Researcher: The target is a probable chorismate pyruvate-lyase from Paraglaciecola: MFTIPSPCLKNWLLDTGSLTERLQSQCTSFHLTLVGQRQAQITLEEFRRVSAPNQELNLEEWQVREVLLWGDNQPWVFARSILPQRLCESDFVNLNTKPLGQLIFNDERFKRMPFELTHMSPSKDFLEKLHIESEMKLWGRRSAFTFEDLQMTVSEVFLPNSPAYQEMK

The starting minibinder is: SREERMARAAEEIARLAREMGSPEARNQVNLLPIWYRELPNGEVVASVSIEEDGRYKTVKVTGRNLEEALRKLLEWLRSQ

Folding the sequences together gives this model.
């Protein structure tokens, strides 16, 4: 929360379909740019209550992939994916220019967990990284996916010019 | 108001979580810090990511509603 999304915005945020295909339907020209992809050691774990068992987590090699999705030459969505290295070394290793959402949507072995939402002012680091001057609060969504024994996370931040905001009146 | 209290709590949570995370460590705090999901029974799970003991950790709490979840999350962060 922080605020309640309009019905139109909620429809965008909770849509389990391909975000990429939906964005493409909203513009004449669509493209993706790779902001960065790097190896990182990241522990993905859920919080456990203080009284819950503590388990040592093995660090895995992960790829952090960040992309901008552009409609009609305007940046509409910033996406950050945290992908296990093993997945990147498999059939997906050469997909730097393809939206990950197309692959996930078209393969039933991918299971999507429910979306989590956020609506907050972005940090200065985020704004500086993307050269965004707007002080507008931005909506984001994220979910985890599983593929066999692999887990990954995708977060999407809807940028100020996104069509998701154009029906907020 | 309730909305004002939640907004202040959320901003303080974001501030504390940023102080506990590192931007160069690719932690999730710097993207947009607080995430939530409403459960079918009306309860809310709220979460934030921090760095602890050289590891990145997602802290999740459950409240009867979003305000309680944010309050619990803030109390947890302040106790660290």
């Amino acid at each position: 929360m922080f605020t309640i999304p309009s019905p139109c915005l909620k429809n965008w945020l909770l849509d389990t379909g391909s975000l990429t295909e939906r964005l493409q339907s909203q513009c004449t020209s669509f493209h993706l740019t790779l902001v960065g992809q790097r190896q990182a050691q990241i522990t993905l774990e859920e919080f456990r209550r203080v009284s819950a068992p503590n388990q040592e987590l093995n660090l895995e090699e992960w790829q952090v992939r960040e992309v901008l999705l552009w409609g009609d030459n305007q940046p509409w969505v910033f996406a950050r994916s945290i992908l296990p290295q093993r997945l990147c070394e498999s059939d997906f290793v050469n997909l730097n220019t393809k939206p990950l959402g197309q692959l996930i949507f078209n393969d039933e072995r991918f299971k999507r967990m429910p979306f989590e939402l956020t609506h907050m002012s972005p940090s200065k680091d985020f704004l500086e990284k993307l050269h965004i001057e707007s002080e507008m609060k931005l909506w984001g969504r994220r979910s985890a996916f599983t593929f066999e024994d692999l887990q990954m996370t995708v977060s999407e931040v809807f940028l100020p010019n996104s069509p998701a905001y154009q029906e907020m009146k | 108001s309730r909305e004002e209290r939640m907004a202040r709590a959320a901003e303080e949570i974001a501030r504390l979580a940023r102080e506990m995370g590192s931007p160069e460590a690719r932690n999730q705090v710097n993207l947009l810090p607080i995430w939530y999901r409403e459960l079918p029974n009306g309860e809310v799970v709220a979460s934030v990511s921090i760095e602890e003991d050289g590891r990145y950790k997602t802290v999740k709490v459950t409240g009867r509603n979003l305000e309680e979840a944010l309050r619990k999350l803030l109390e947890w962060l302040r106790s660290q």

Modeller: Everything said here about structures and binding comes from computational prediction, not measurement.

Researcher: The first binder variant is W35Y/R37Y, in strand 1. Trp35 lies against target Glu116, Leu117, Thr118, Arg141 and Arg142, and Arg37 against target Pro114. What happens?

Modeller: It is predicted to bind far more weakly, so the start remains the current lead. No reliable pose emerges. Losing the broad indole ring may be responsible, but this variant cannot separate the swaps.

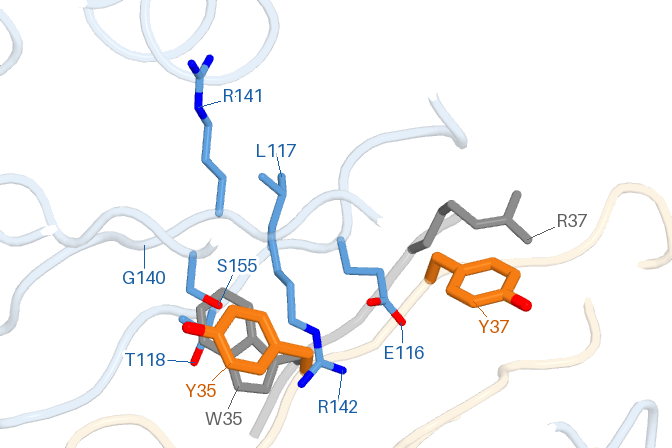
W35Y/R37Y near target Glu116, Thr118 and Arg142, with old side chains gray, new ones orange and target residues blue. Here and below, any dashes link polar atoms that lie close in one sampled model; the text counts only contacts that most of the models share.

Researcher: What about L31F? This loop leucine only grazes target Arg80 and Ser155.

Modeller: The swap is predicted to be harmless, but is not kept. Phe31 rests on target Met120 and Val157, a reasonable hydrophobic match that brings no evident advantage.

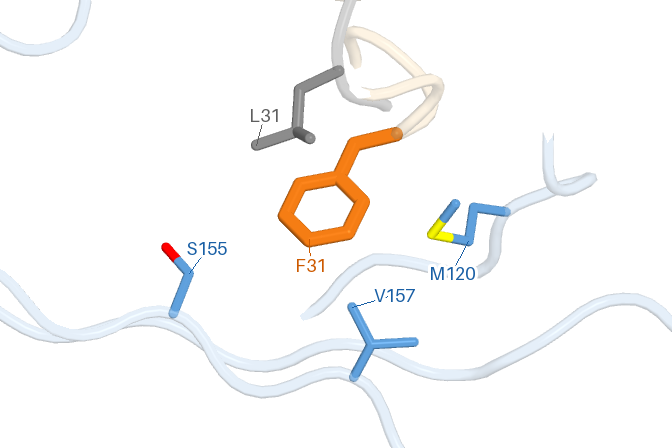
L31F beside target Met120, Ser155 and Val157, with the old binder overlaid on the new pose.

Researcher: And A10F/R26T? Ala10 in helix 1 touches target Phe2, while loop residue Arg26 has no steady partner.

Modeller: Predicted binding is about the same, and neither swap is retained. The pose shifts: Phe10 still meets target Phe2, and binder Met6 and Ala7 join it as Ile34 leaves, perhaps an even trade.

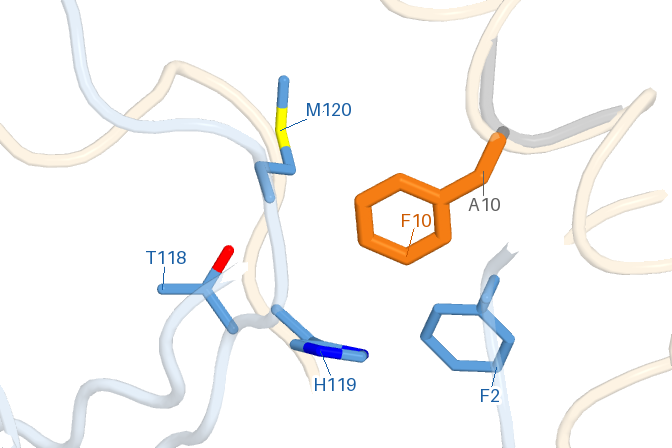
A10F with target Phe2, Thr118, His119 and Met120, the old binder overlaid on the new pose.

Researcher: Binder Tyr36, in strand 1, touches target Leu117 and forms a backbone hydrogen bond with it. How does Y36L fare?

Modeller: The modelled interface deteriorates, so tyrosine stays. Leu36 keeps both interactions and reaches target Phe2, but binder Ile34 loses that phenylalanine and binder Arg37 loses target Pro114. The aromatic ring may help seat the strand.

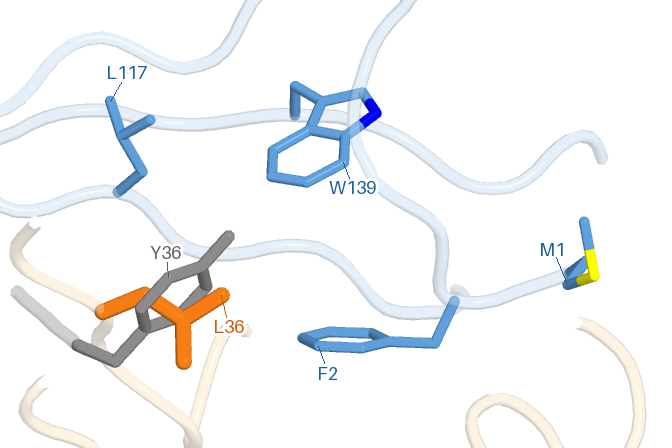
Y36L among target Met1, Phe2, Leu117 and Trp139.

Researcher: Next is A7D/Y56P. Ala7 in helix 1 has no stable contact, and Tyr56 in strand 3 brushes target Thr43 and Glu45.

Modeller: This variant is predicted to bind more tightly and becomes the current lead. Asp7 touches target Met1, hydrogen-bonds to the target's Phe2 backbone and forms a salt bridge with its Lys137. Pro56 remains marginal. The new charge pair is a plausible cause, though neither swap is isolated.

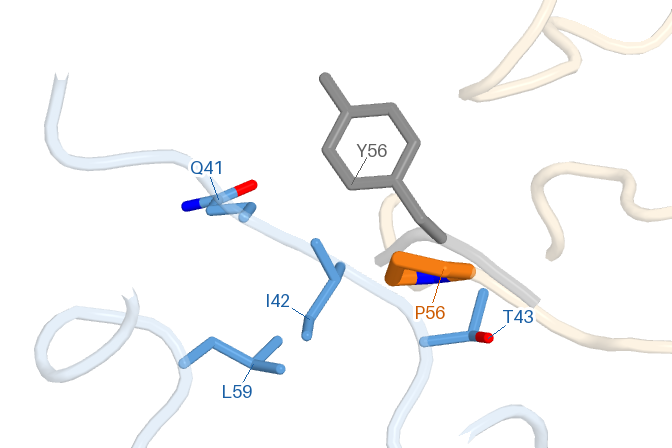
Y56P near target Gln41, Ile42, Thr43 and Leu59.

Researcher: What does L32V do? That loop leucine sits against target Thr118 and Met120.

Modeller: The modelled interface improves, and the swap joins the current lead. Val32 itself has no steady contact, but binder Asn27, Gln28 and Leu31 gain contacts with target Arg80, Lys129 and Met120, respectively, while a few others disappear. The shorter, branched side chain may favor a different loop conformation.

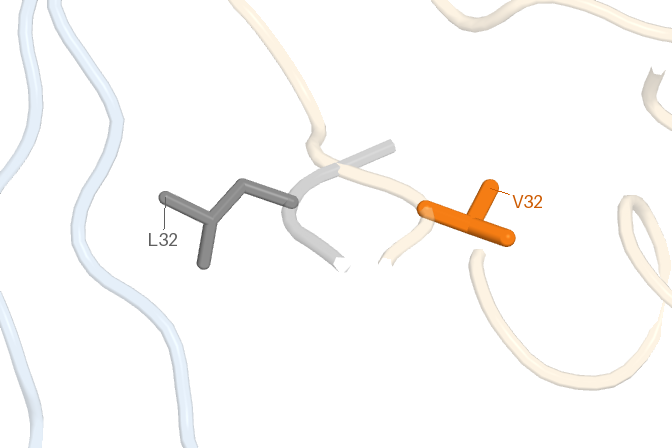
L32V, with the old binder overlaid on the new pose and no target residue close enough to draw.

Researcher: Consider L31F/W35I. Leu31 now touches target Phe78, Met120 and Phe126, and its backbone bonds to target Arg80. Trp35 covers its patch around target Thr118 and Arg142.

Modeller: The pair is predicted to be very harmful and is dropped. The binder cannot be placed with confidence. Since L31F was neutral in the starting design, suspicion falls on Ile35, which lacks tryptophan's flat surface.

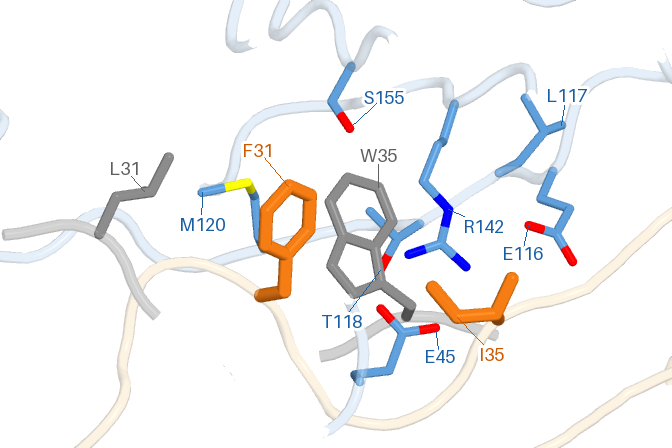
L31F/W35I with target Glu116, Thr118, Met120 and Arg142.

Researcher: And Q28G? This loop glutamine contacts target Gly36 and Glu66, with backbone hydrogen bonds to target Glu66 and Lys129.

Modeller: Weaker binding is predicted, so the current lead stands. Gly28 holds no steady contact, and binder Asn27 stops resting on target Arg80. In this loop arrangement, nothing seems to replace the glutamine's interactions.

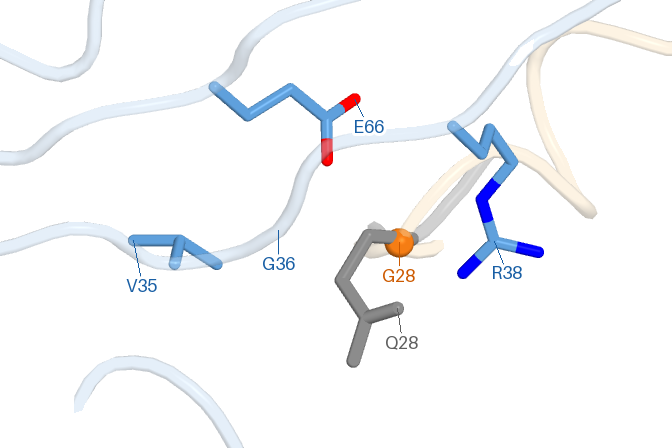
Q28G beside target Val35, Gly36, Arg38 and Glu66.

Researcher: How about L31V/Y36N? Leu31 has its hydrophobic patch around target Met120, and Tyr36 lies against target Phe2 and Leu117.

Modeller: The modelled interface deteriorates, and both swaps are discarded. Val31 touches target Met120 and Pro122 but misses Phe78 and Phe126. Asn36 hydrogen-bonds to the target's Leu117 backbone but loses the ring's packing. Reduced hydrophobic burial at either position could explain it.

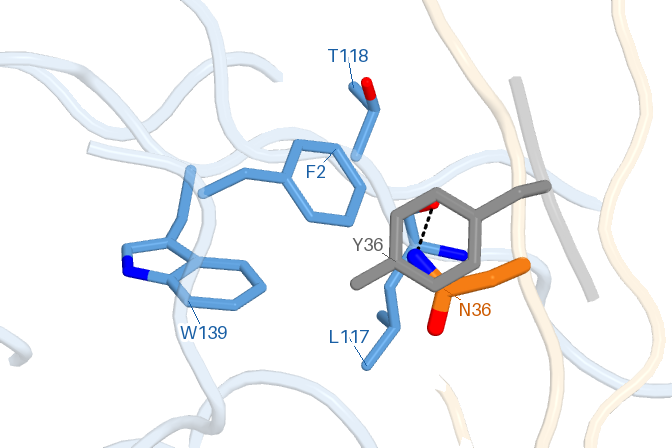
Y36N with target Phe2, Leu117, Thr118 and Trp139.

Researcher: Binder Ser47, in strand 2, scarcely reaches target Glu116 and Arg142. What comes of S47Y?

Modeller: It is predicted to be harmful and is left out. Tyr47 touches and hydrogen-bonds to target Glu116, but the pose shifts and the binder's loop loses contacts with target Arg80, Thr118 and Lys129. Accommodating the ring probably costs more than its bond returns.

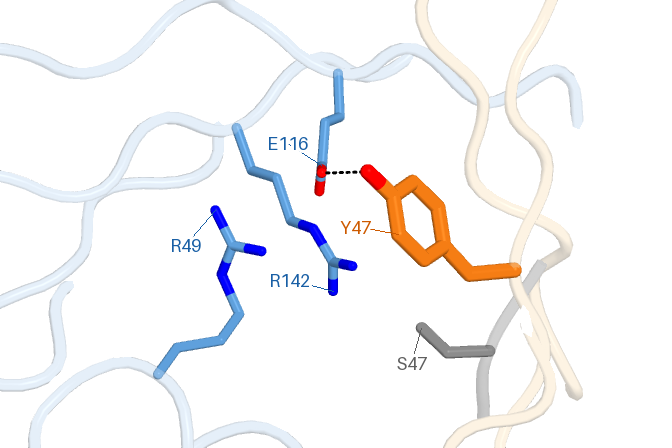
S47Y near target Arg49, Glu116 and Arg142.

Researcher: What about L66K, where the helix 2 leucine touches target Phe2?

Modeller: That variant is predicted to bind more weakly, so leucine stays. Lys66 still reaches target Phe2, but binder Ala10 no longer does, and binder Asp7 loses target Met1. A charge probably suits this hydrophobic cluster poorly.

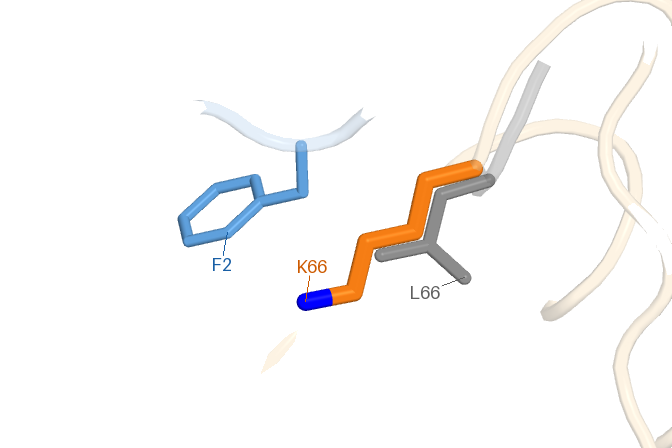
L66K beside target Phe2.

Researcher: Take D7N/K60Y. Asp7 engages target Met1 and Lys137, while Lys60 in strand 3 sits near the similarly charged target Arg49.

Modeller: Together they are predicted to be harmful, and neither is kept. Asn7 bonds to the target's Met1 and Phe2 backbone, but the salt bridge becomes a plain hydrogen bond. Tyr60 finds no partner, and the pose shifts. Losing the charge pair may outweigh any relief of repulsion, although either swap could be responsible.

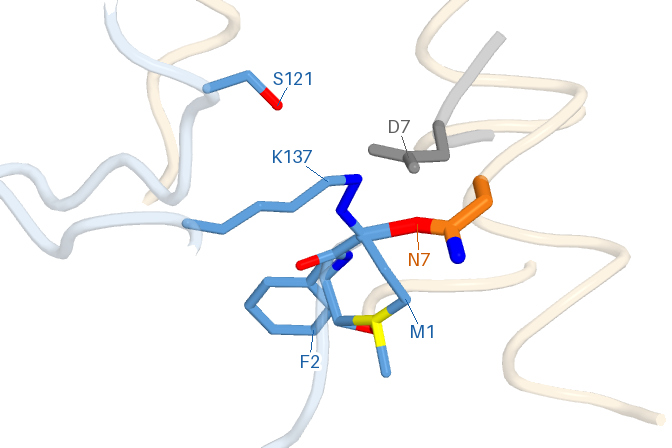
D7N with target Met1, Phe2, Ser121 and Lys137.

Researcher: And W35Y alone? Trp35 spans target Glu116, Leu117, Thr118, Arg141, Arg142 and Ser155.

Modeller: The modelled interface deteriorates sharply, so tryptophan stays. Tyr35 retains only target Glu116, Thr118 and Arg142. Aromatic character alone seems insufficient, and this patch apparently needs the breadth of two fused rings.

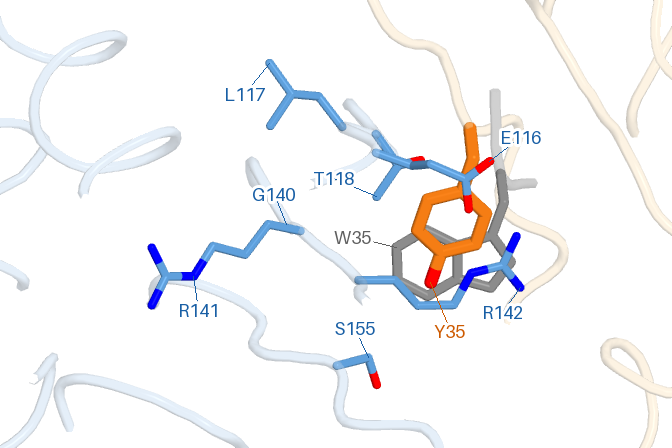
W35Y among target Glu116, Leu117, Thr118, Arg141, Arg142 and Ser155.

Researcher: What of E3R/L31G? Glu3 in helix 1 touches target Met1 and Thr3, and Leu31 meets target Phe78, Met120 and Phe126.

Modeller: Predicted binding hardly changes, and the current lead stays. Arg3 just skims target Thr3, Gly31 has no lasting contact, and the pose shifts. The contacts do not explain why these losses are tolerated.

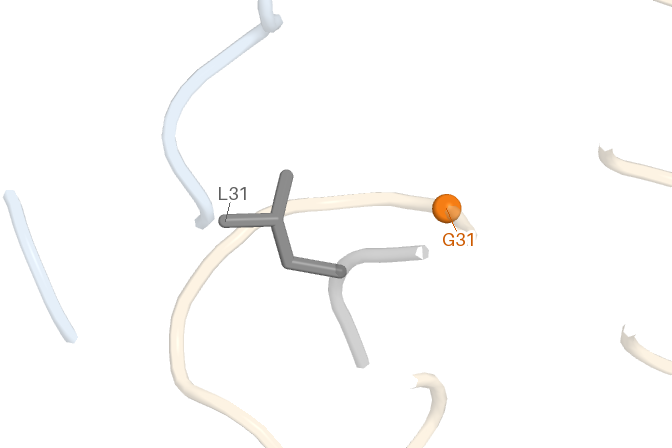
L31G, with the old binder overlaid on the new pose and no target residue near enough to show.

Researcher: Next is Q28G/N30Y, both in the loop. Gln28 engages target Gly36, Glu66 and Lys129. Asn30 touches target Asp125, and its backbone bonds to that residue and target Ser123.

Modeller: The pair is predicted to be helpful and enters the current lead. In a shifted pose, Tyr30 lies against target Thr118, Met120 and Val157 and hydrogen-bonds to the backbone of target Leu138 and Gly140. Binder Gly28 and Val29 bond to target Ser123. Because Q28G alone was unfavorable, tyrosine probably drives the gain by combining a buried ring with a polar tip, perhaps aided by glycine's flexibility.

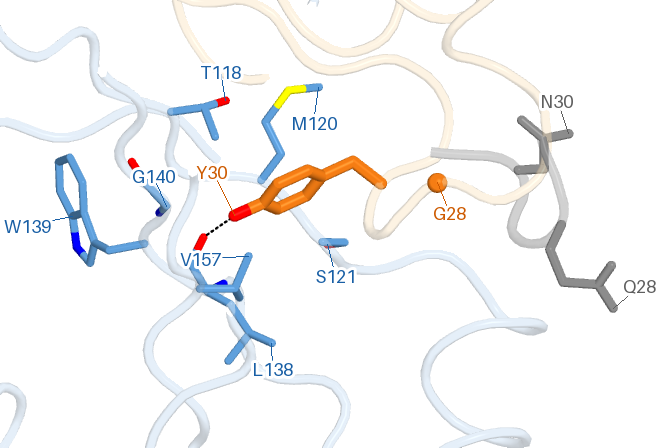
Q28G/N30Y with target Thr118, Met120, Leu138, Gly140 and Val157, the old binder overlaid on the new pose.

Researcher: How does V29F/R37I fare? Loop residue Val29 nestles against target Phe78, Phe126 and Val157, and Arg37 touches target Pro114.

Modeller: It is predicted to bind more weakly and is set aside. Phe29 exchanges target Val157 for Lys129, while Ile37 keeps target Pro114. Binder Tyr30 loses target Thr118 and Leu138, and binder Glu24 loses its salt bridge to target Arg142. The bulkier Phe29 may displace the loop, but Ile37 could contribute.

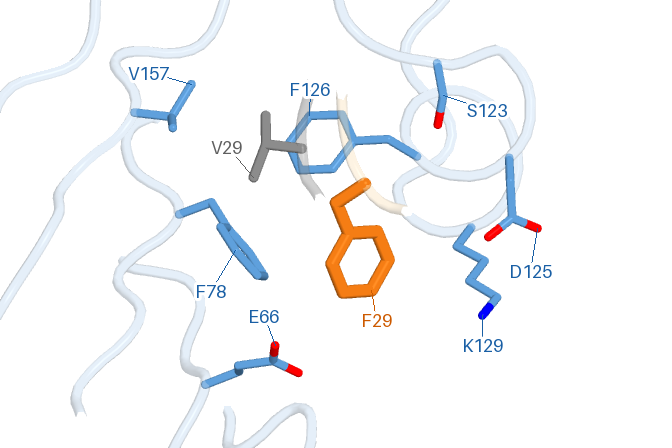
V29F among target Phe78, Ser123, Phe126, Lys129 and Val157.

Researcher: And A10D, at the alanine touching target Phe2?

Modeller: It is predicted to be harmless, without being carried forward. Asp10 keeps that contact and forms a salt bridge with target Lys137, while binder Gly28 loses its bond to target Ser123. With binder Asp7 already pairing that lysine, a second acid may add little.

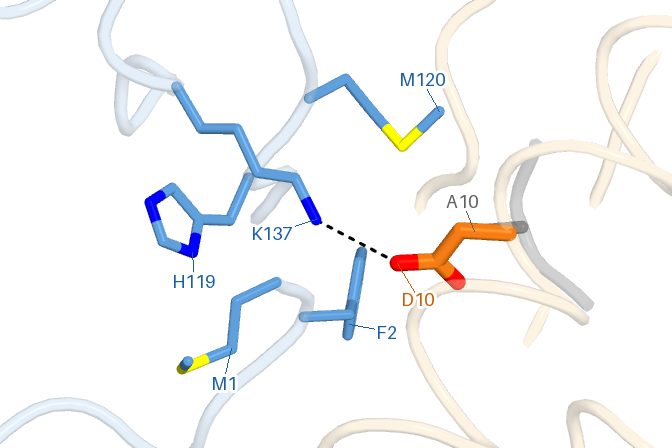
A10D near target Met1, Phe2 and Lys137.

Researcher: What about G28Y/K57L? The Gly28 backbone bonds to target Ser123, and Lys57 in strand 3 lightly contacts target Glu45.

Modeller: The modelled interface deteriorates, so neither is adopted. Tyr28 meets target Thr43 instead, and Leu57 has no steady partner. Binder Asn27 loses its bond to target Arg80, and binder Glu24 gives up target Arg142 and sits near the target's negative Glu45. Replacing glycine may distort the loop, though the swaps are not separated.

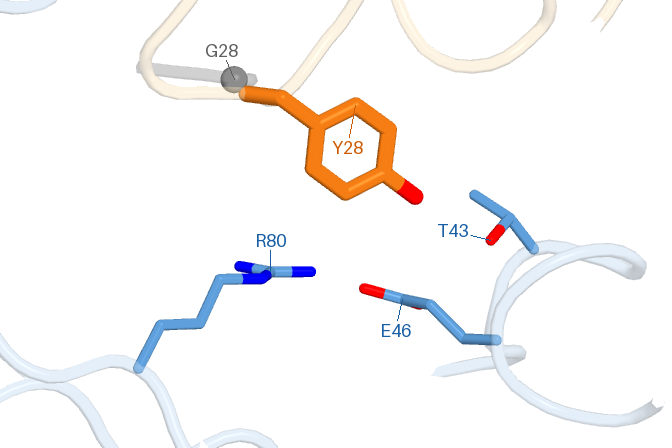
G28Y beside target Thr43, Glu46 and Arg80.

Researcher: Which design comes out best overall?

Modeller: The one carrying A7D/Q28G/N30Y/L32V/Y56P, which has a confidently modelled interface and is predicted to bind far more tightly than the start: SREERMDRAAEEIARLAREMGSPEARNGVYLVPIWYRELPNGEVVASVSIEEDGRPKTVKVTGRNLEEALRKLLEWLRSQ

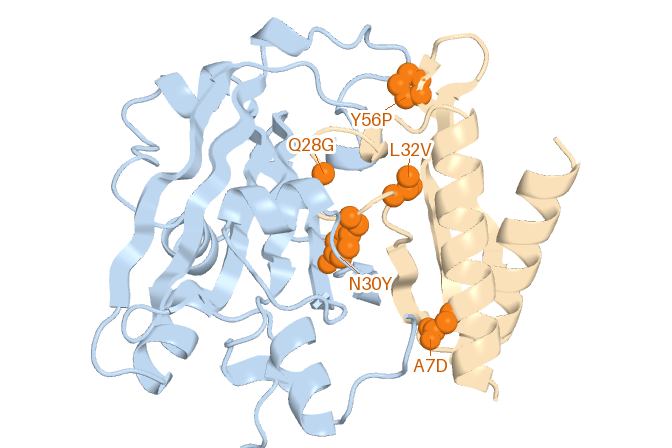
The final complex, with the target pale blue, the binder pale orange and side chains that differ from the start as orange spheres.

Researcher: So what does this target want from a binder?

Modeller: The predictions most strongly favor tryptophan at binder position 35, spread across the target's Glu116 to Thr118, Arg141 and Arg142. Beside it, they favor Tyr36, which combines ring packing with a backbone bond to target Leu117. Target Phe2 suits a largely hydrophobic surround, including binder Leu66, with an acid nearby at binder position 7 to pair with target Lys137.

In the binder's loop, the favored combination is a flexible Gly28, a compact hydrophobic Val29, a Tyr30 that both packs and hydrogen-bonds, and Val32, which seems to act indirectly. Binder Pro56 belongs to the best design, but its own contribution is unknown, and positions 10 and 31 tolerate some variety.

The predictions argue against smaller side chains at binder positions 35 and 36, a bulky ring at 47, lysine at 66, and Gly28 without Tyr30. Less certainly, because those swaps come in pairs, they disfavor large rings at 28 or 29 and removing the charge at 7.